Client: The target is a DUF2442 domain-containing protein from Pseudomonadota: MHTHANAEEDRTPEIIPPITPSAPWRVREVEPRPQFRLWVRFNDGTEGDVDMAGLVRSSGAGVFAALRDEMLFRQVRLECGAVTWPGDLDLAPDAMYEAIKVHGEWVVE

The starting minibinder is: LKIKRRKMTVIIPLNEKGELKYSEEDIFAKNEKGISIDLIVKEVNGKLVIKKAKAHNHKLGSKVIIKEVKIEKLKGKYKVTFILEEIQ

This is the structural model for those sequences.
Amino acid sequence: MHTHANAEEDRTPEIIPPITPSAPWRVREVEPRPQFRLWVRFNDGTEGDVDMAGLVRSSGAGVFAALRDEMLFRQVRLECGAVTWPGDLDLAPDAMYEAIKVHGEWVVE
Amino acid sequence: LKIKRRKMTVIIPLNEKGELKYSEEDIFAKNEKGISIDLIVKEVNGKLVIKKAKAHNHKLGSKVIIKEVKIEKLKGKYKVTFILEEIQ
Repeated sequence: MHTHANAEEDRTPEIIPPITPSAPWRVREVEPRPQFRLWVRFNDGTEGDVDMAGLVRSSGAGVFAALRDEMLFRQVRLECGAVTWPGDLDLAPDAMYEAIKVHGEWVVE
Repeated sequence: LKIKRRKMTVIIPLNEKGELKYSEEDIFAKNEKGISIDLIVKEVNGKLVIKKAKAHNHKLGSKVIIKEVKIEKLKGKYKVTFILEEIQ
């Protein structure tokens, strides 16, 4: 095996996703809380907390460093079943759901 | 900022009549790089209409946005190709 002609498609071939009328990991409700936390409820009724302080405060926050502004953090909303902030920042709802389902919360580091 | 161009292809299977299985479909596709796309689609006059599409990056500290979408109707499926930009 050697150099490919796939032109940076990242060997991510065609994806055939499951098709459902309603995915359980869609976020239905979100509320910002102090200290860069969220409370969320999913489409199946699961609810829990998201703790973003580690991510937002870290030197590796990247584009999420903007959320250090608490006024911006409080502007969280839902788009397409995902928590989203101005500037197209969002959290993956399936990862959030899995963490909350398994651990009761998602500590984002 | 570092910007990378990504490509992701999503297959939406059709029934034996060559139509979507549901009048409106809620689709979630995730690749091995941790990039996912949420889609809400429906079929209007034999053509796929994307009502909503949003890309997510599971890699924290970055975001991904949809720049282009190409839709092809093939035998038994739609092939939807997304051109994405990952921004770190």

Consultant: All structures and binding effects here are computed estimates, untested by experiment.

Client: True or false: swapping K52E and L60P into the binder weakens predicted binding.

Consultant: False, it strengthens, and this variant becomes the parent. Glu52 lies against target Cys80, as lysine does. In the loop, Leu60 rests on target Leu55 and Val108, while proline only grazes Leu55 and nearby residues. The contacts don't explain the gain, and neither swap can take sole credit.

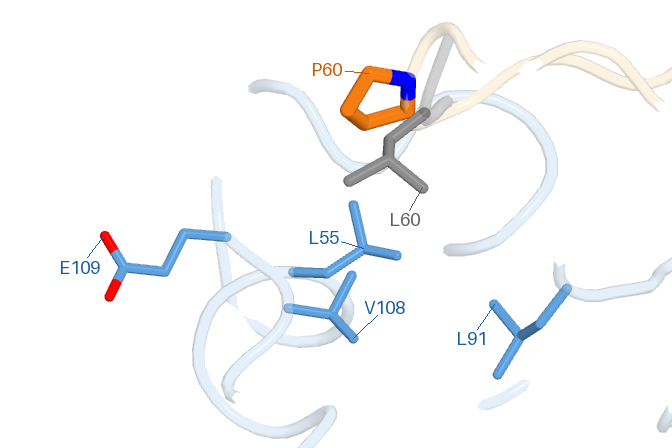
L60P near target Leu55, Leu91, Val108 and Glu109, with the old side chain gray, the new orange and target residues blue. Only one of the repeated predictions is pictured each time, with dashes for its possible hydrogen bonds; a bond that most other predictions lack is treated as absent in the text.

Client: How do P60G and K63A look for binding?

Consultant: Very poor in the prediction, so the parent stays. The variant has no reliable pose. Glycine may loosen the loop, and alanine cannot make Lys63's hydrogen bond to the target's Gly87 backbone, but their effects can't be separated.

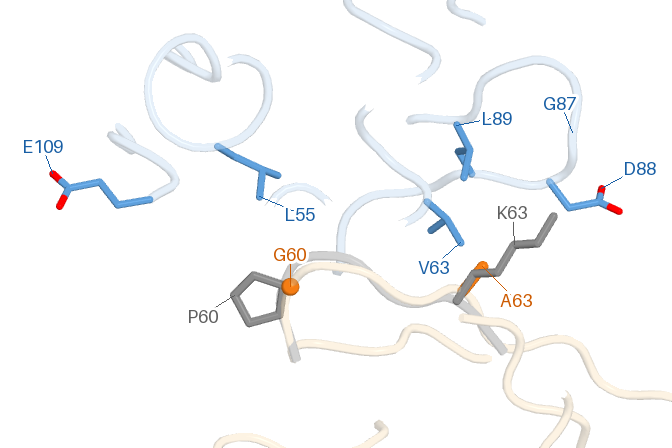
P60G and K63A laid onto the parent's pose, near target Leu55, Val63, Gly87 and Asp88.

Client: Would the R6F variant be a stronger or weaker candidate?

Consultant: Stronger, by prediction, and it becomes the parent. Neither the parent's arginine nor phenylalanine holds a lasting target contact from this first-strand position. Elsewhere, binder Pro60 reaches target Val108 and binder His58 moves from target Ala92 to Ala95, so the benefit may be indirect.

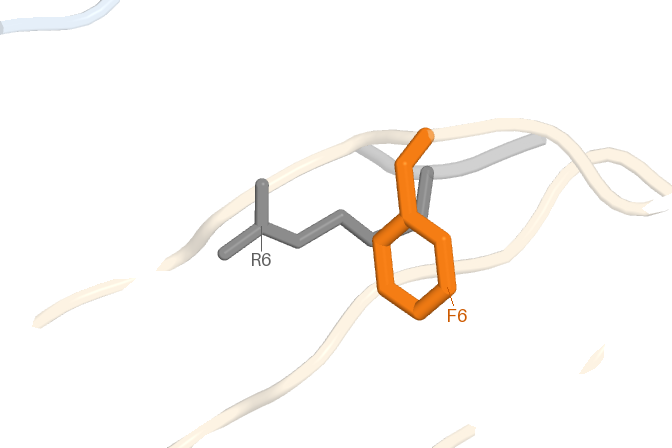
R6F, with no target residue close enough to draw.

Client: Does D38S reduce binding?

Consultant: No, predicted binding increases, and we keep it. On the third strand, Asp38 forms a salt bridge with target Arg26. Serine hydrogen-bonds to that arginine and also touches target Cys80, while binder Ile27 gains a backbone hydrogen bond to Arg26. A small, neutral side chain may let the arginine settle better.

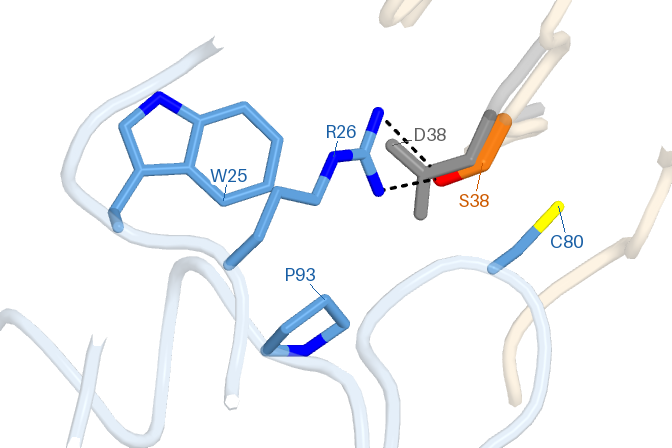
D38S beside target Trp25, Arg26, Cys80 and Pro93.

Client: Does the I27L variant retain less affinity than the parent?

Consultant: No, its predicted affinity is about the same, so Ile27 stays. Leucine lacks the backbone hydrogen bond to target Arg26 but still covers target Pro17 and Ile19. Either hydrophobic shape seems to suit this second-strand position.

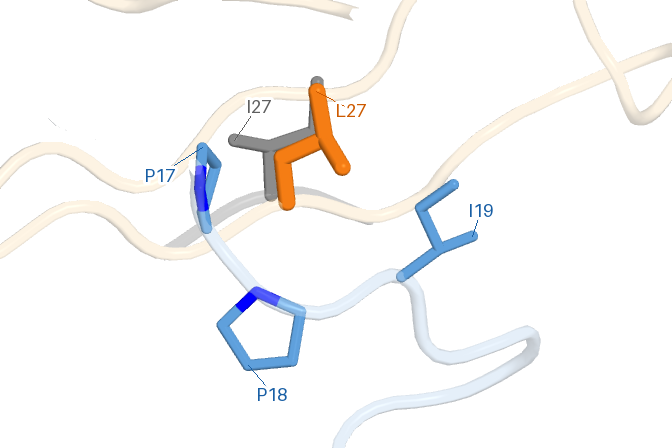
I27L beside target Pro17, Pro18 and Ile19.

Client: After I11T, does the binder attach better?

Consultant: No, it is predicted to attach less well, and we drop the swap. Ile11 lies against target Glu14 and Ile16, its backbone paired with target Ile15. Threonine keeps the pairing and hydrogen-bonds to Glu14, but probably offers Ile16 too little nonpolar surface.

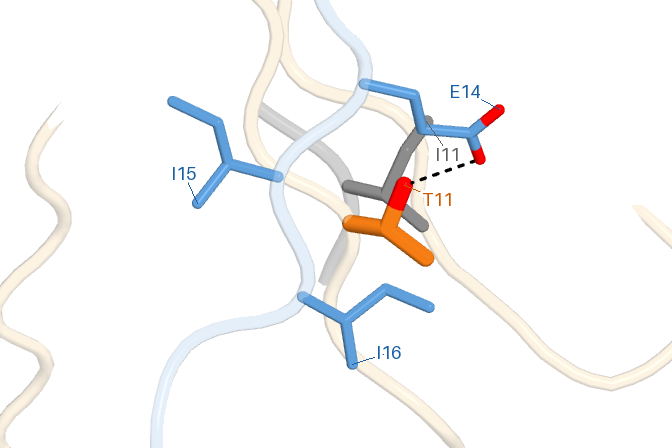
I11T beside target Glu14, Ile15 and Ile16.

Client: True or false: Y22W with N57Y makes a weaker binder.

Consultant: True in the model, so neither is kept. Trp22 touches target Ile19, Thr20 and Pro21, as tyrosine does. Tyr57 loses asparagine's contact with target Phe64 and hydrogen bonding to target Asp90. That casts suspicion on N57Y, without isolating it.

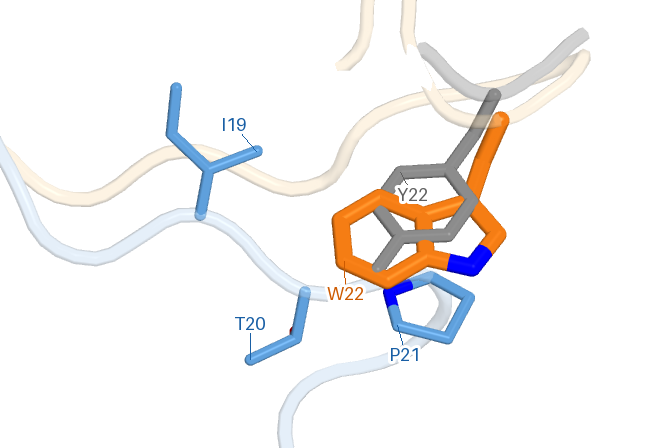
Y22W beside target Ile19, Thr20 and Pro21.

Client: How does K59P look for binding?

Consultant: Promising: predicted binding improves, making this the parent. Neither residue engages the target consistently, but neighboring binder His58 gains contacts with target Ala95 and Trp106. Proline restricts the backbone and may hold this loop in a useful shape, even though binder Asn57 loses a backbone hydrogen bond to target Asp90.

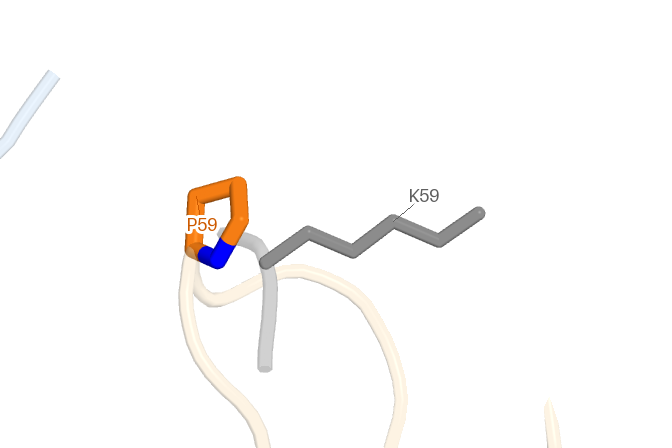
K59P, with no target residue near enough to show.

Client: Would H58M give a stronger or weaker candidate?

Consultant: Much weaker, the prediction says, so His58 stays. At the end of the fourth strand, histidine sits against target Ala95 and Trp106, and methionine keeps neither contact. A flat, rigid ring probably fits there better than a flexible chain.

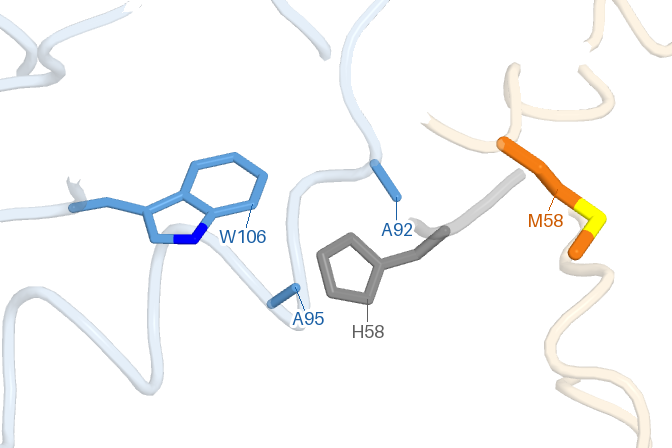
H58M near target Ala92, Ala95 and Trp106.

Client: Does N31F reduce binding?

Consultant: No, modeled binding holds, and the parent is unchanged. Asn31 merely brushes target Ile15, while phenylalanine leans on target Pro17. However, binder Val10 loses its own contact with Pro17 and binder Thr9 its backbone pairing with Ile15, so gains and losses may cancel.

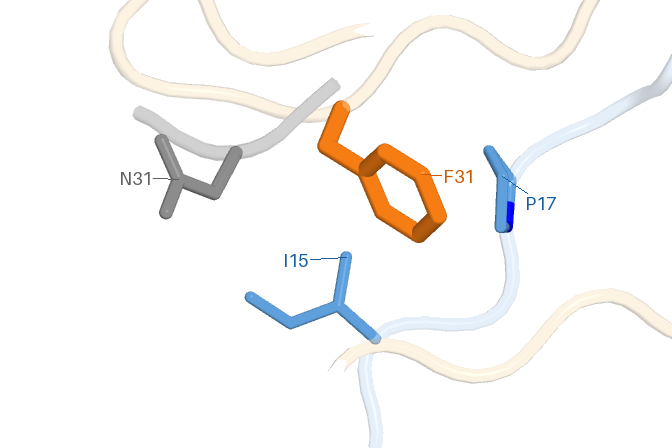
N31F near target Ile15 and Pro17.

Client: Does the G61P variant retain less affinity than the parent?

Consultant: Yes, less is predicted, so Gly61 stays. Proline keeps the backbone hydrogen bond with target Val63 and adds contact with target Ala61 and Gly62, but binder Pro60 comes off target Leu91. The loop may need glycine's backbone freedom here.

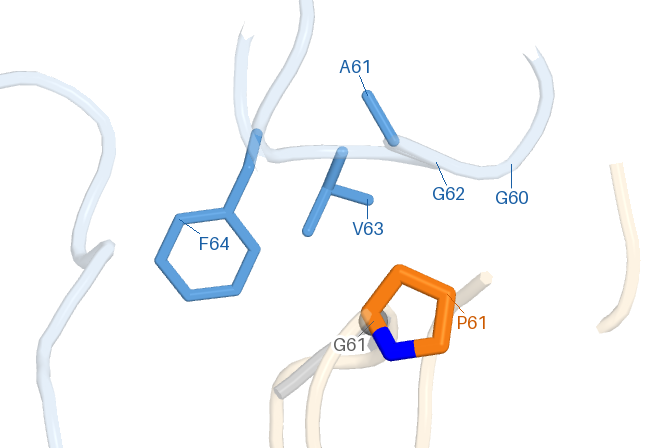
G61P beside target Ala61, Gly62, Val63 and Phe64.

Client: Does the binder attach better after P60V?

Consultant: No, less well in the model, and we keep proline. In this parent, Pro60 nestles among target Leu55, Phe64, Leu91 and Val108. Valine is also hydrophobic yet makes no lasting contact, suggesting that proline's ring and backbone shape seat the loop in this patch.

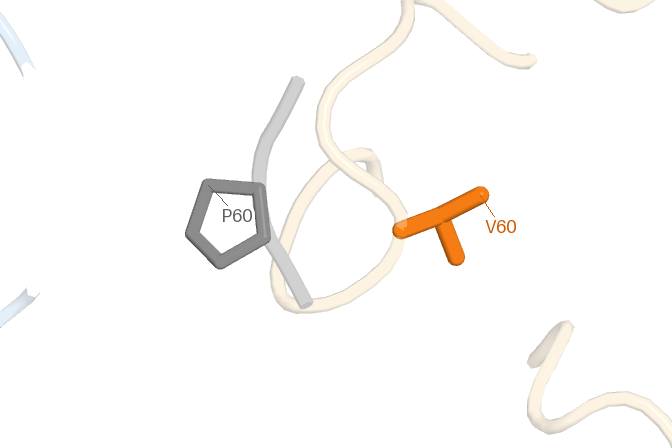
P60V with the old binder laid onto the new pose, and no target residue close enough to draw.

Client: True or false: D26E weakens binding.

Consultant: True, as predicted, so Asp26 stays. Both acids form a salt bridge with target Arg26, but only aspartate also hydrogen-bonds to the target's Ala23 backbone and pairs its own backbone with target Thr20. Glutamate's extra length seems to spoil that fit.

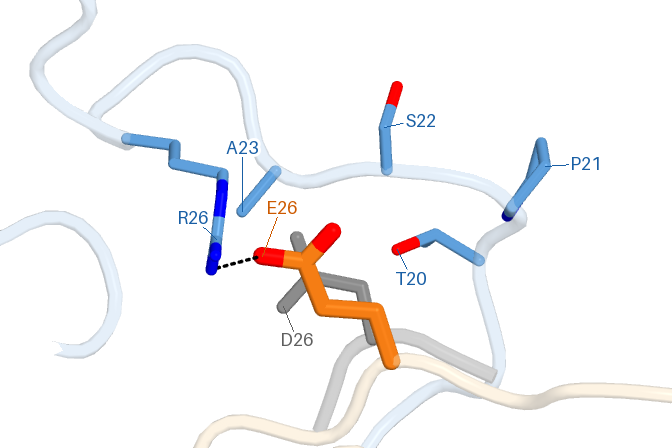
D26E among target Thr20, Ser22, Ala23 and Arg26.

Client: How does K77N look for binding?

Consultant: Unremarkable, with predicted binding about level, so it isn't carried forward. Lys77, on the sixth strand, only skims target Glu14, and asparagine has no persistent contact. There is apparently little to lose.

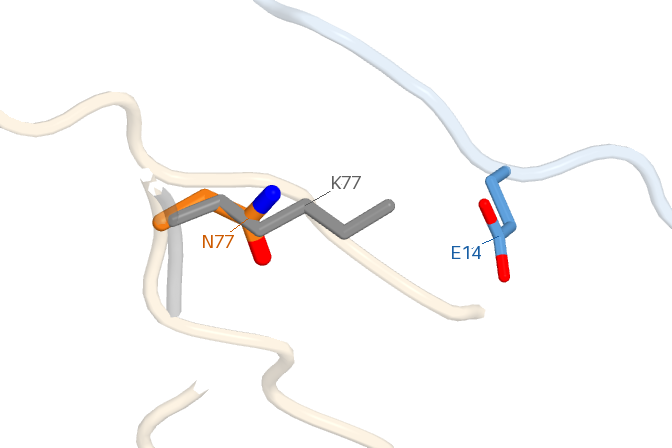
K77N near target Glu14.

Client: Would S38D with E52K be a stronger or weaker candidate?

Consultant: Far weaker, by prediction, and the parent stands. Both swaps restore starting residues. Asp38 regains its salt bridge with target Arg26 but lacks serine's contact with target Cys80. Lys52 still touches Cys80 but lacks glutamate's hydrogen bond to its backbone. This agrees with the earlier gain from D38S, though position 52's share is unknown.

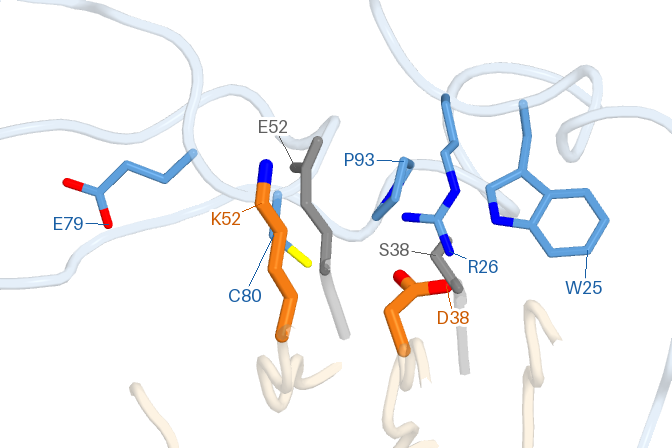
S38D and E52K near target Arg26, Glu79 and Cys80.

Client: Do L39M and V41I reduce binding?

Consultant: No, computed binding holds, and neither is adopted. Leucine and methionine at 39 both just graze target Arg26 and Cys80, and position 41 stays out of steady reach. These conservative third-strand swaps appear peripheral.

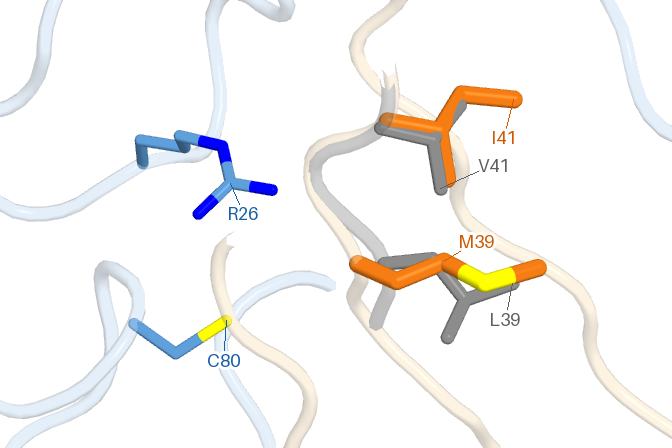
L39M and V41I near target Arg26 and Cys80.

Client: Does the P13Y variant retain less affinity than the parent?

Consultant: Yes, it is predicted to retain less, so Pro13 stays. Proline lightly touches target Ile16 and Ile19, while tyrosine presses on Ile16. That doesn't explain the decline, though farther off, binder Ser38 loses its hold on target Arg26 and Cys80.

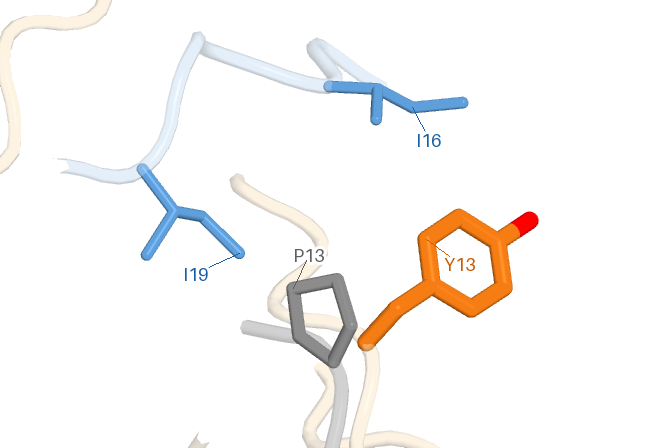
P13Y near target Ile16 and Ile19.

Client: Which design is best overall?

Consultant: The one carrying R6F, D38S, K52E, K59P and L60P. It is predicted to bind far better than the start, with a confidently modeled interface.

Its sequence is: LKIKRFKMTVIIPLNEKGELKYSEEDIFAKNEKGISISLIVKEVNGKLVIKEAKAHNHPPGSKVIIKEVKIEKLKGKYKVTFILEEIQ

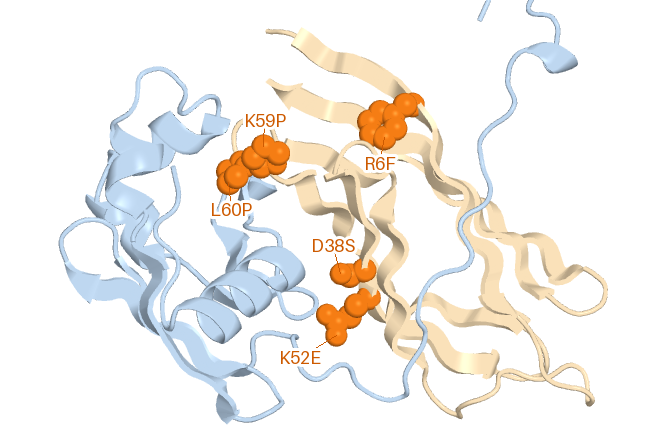
The final complex, with the target pale blue, the binder pale orange and side chains that differ from the start as orange spheres.

Client: What does this target want from a binder?

Consultant: The predictions favor backbone pairing and hydrophobic cover along the target's Glu14 to Pro21 stretch, with isoleucine at binder position 11 and isoleucine or leucine at 27. Around target Arg26 and Cys80, they favor a short acid at binder 26 and a small, neutral serine at 38, accompanied by Glu52.

They also favor the binder's His58 ring against target Ala95 and Trp106, followed by Pro59, Pro60 and Gly61, which fit the loop to the target's hydrophobic patch around Leu55 and Phe64. Binder Lys30, Lys54 and His56 supply polar partners for target Asp94 and Asp90, though no variant tests them.

The predictions argue against threonine at binder 11, tyrosine at 13, a longer acid at 26, aspartate at 38, methionine at 58, valine at 60 and proline at 61. An added contact or salt bridge seems to help only when the surrounding fit survives.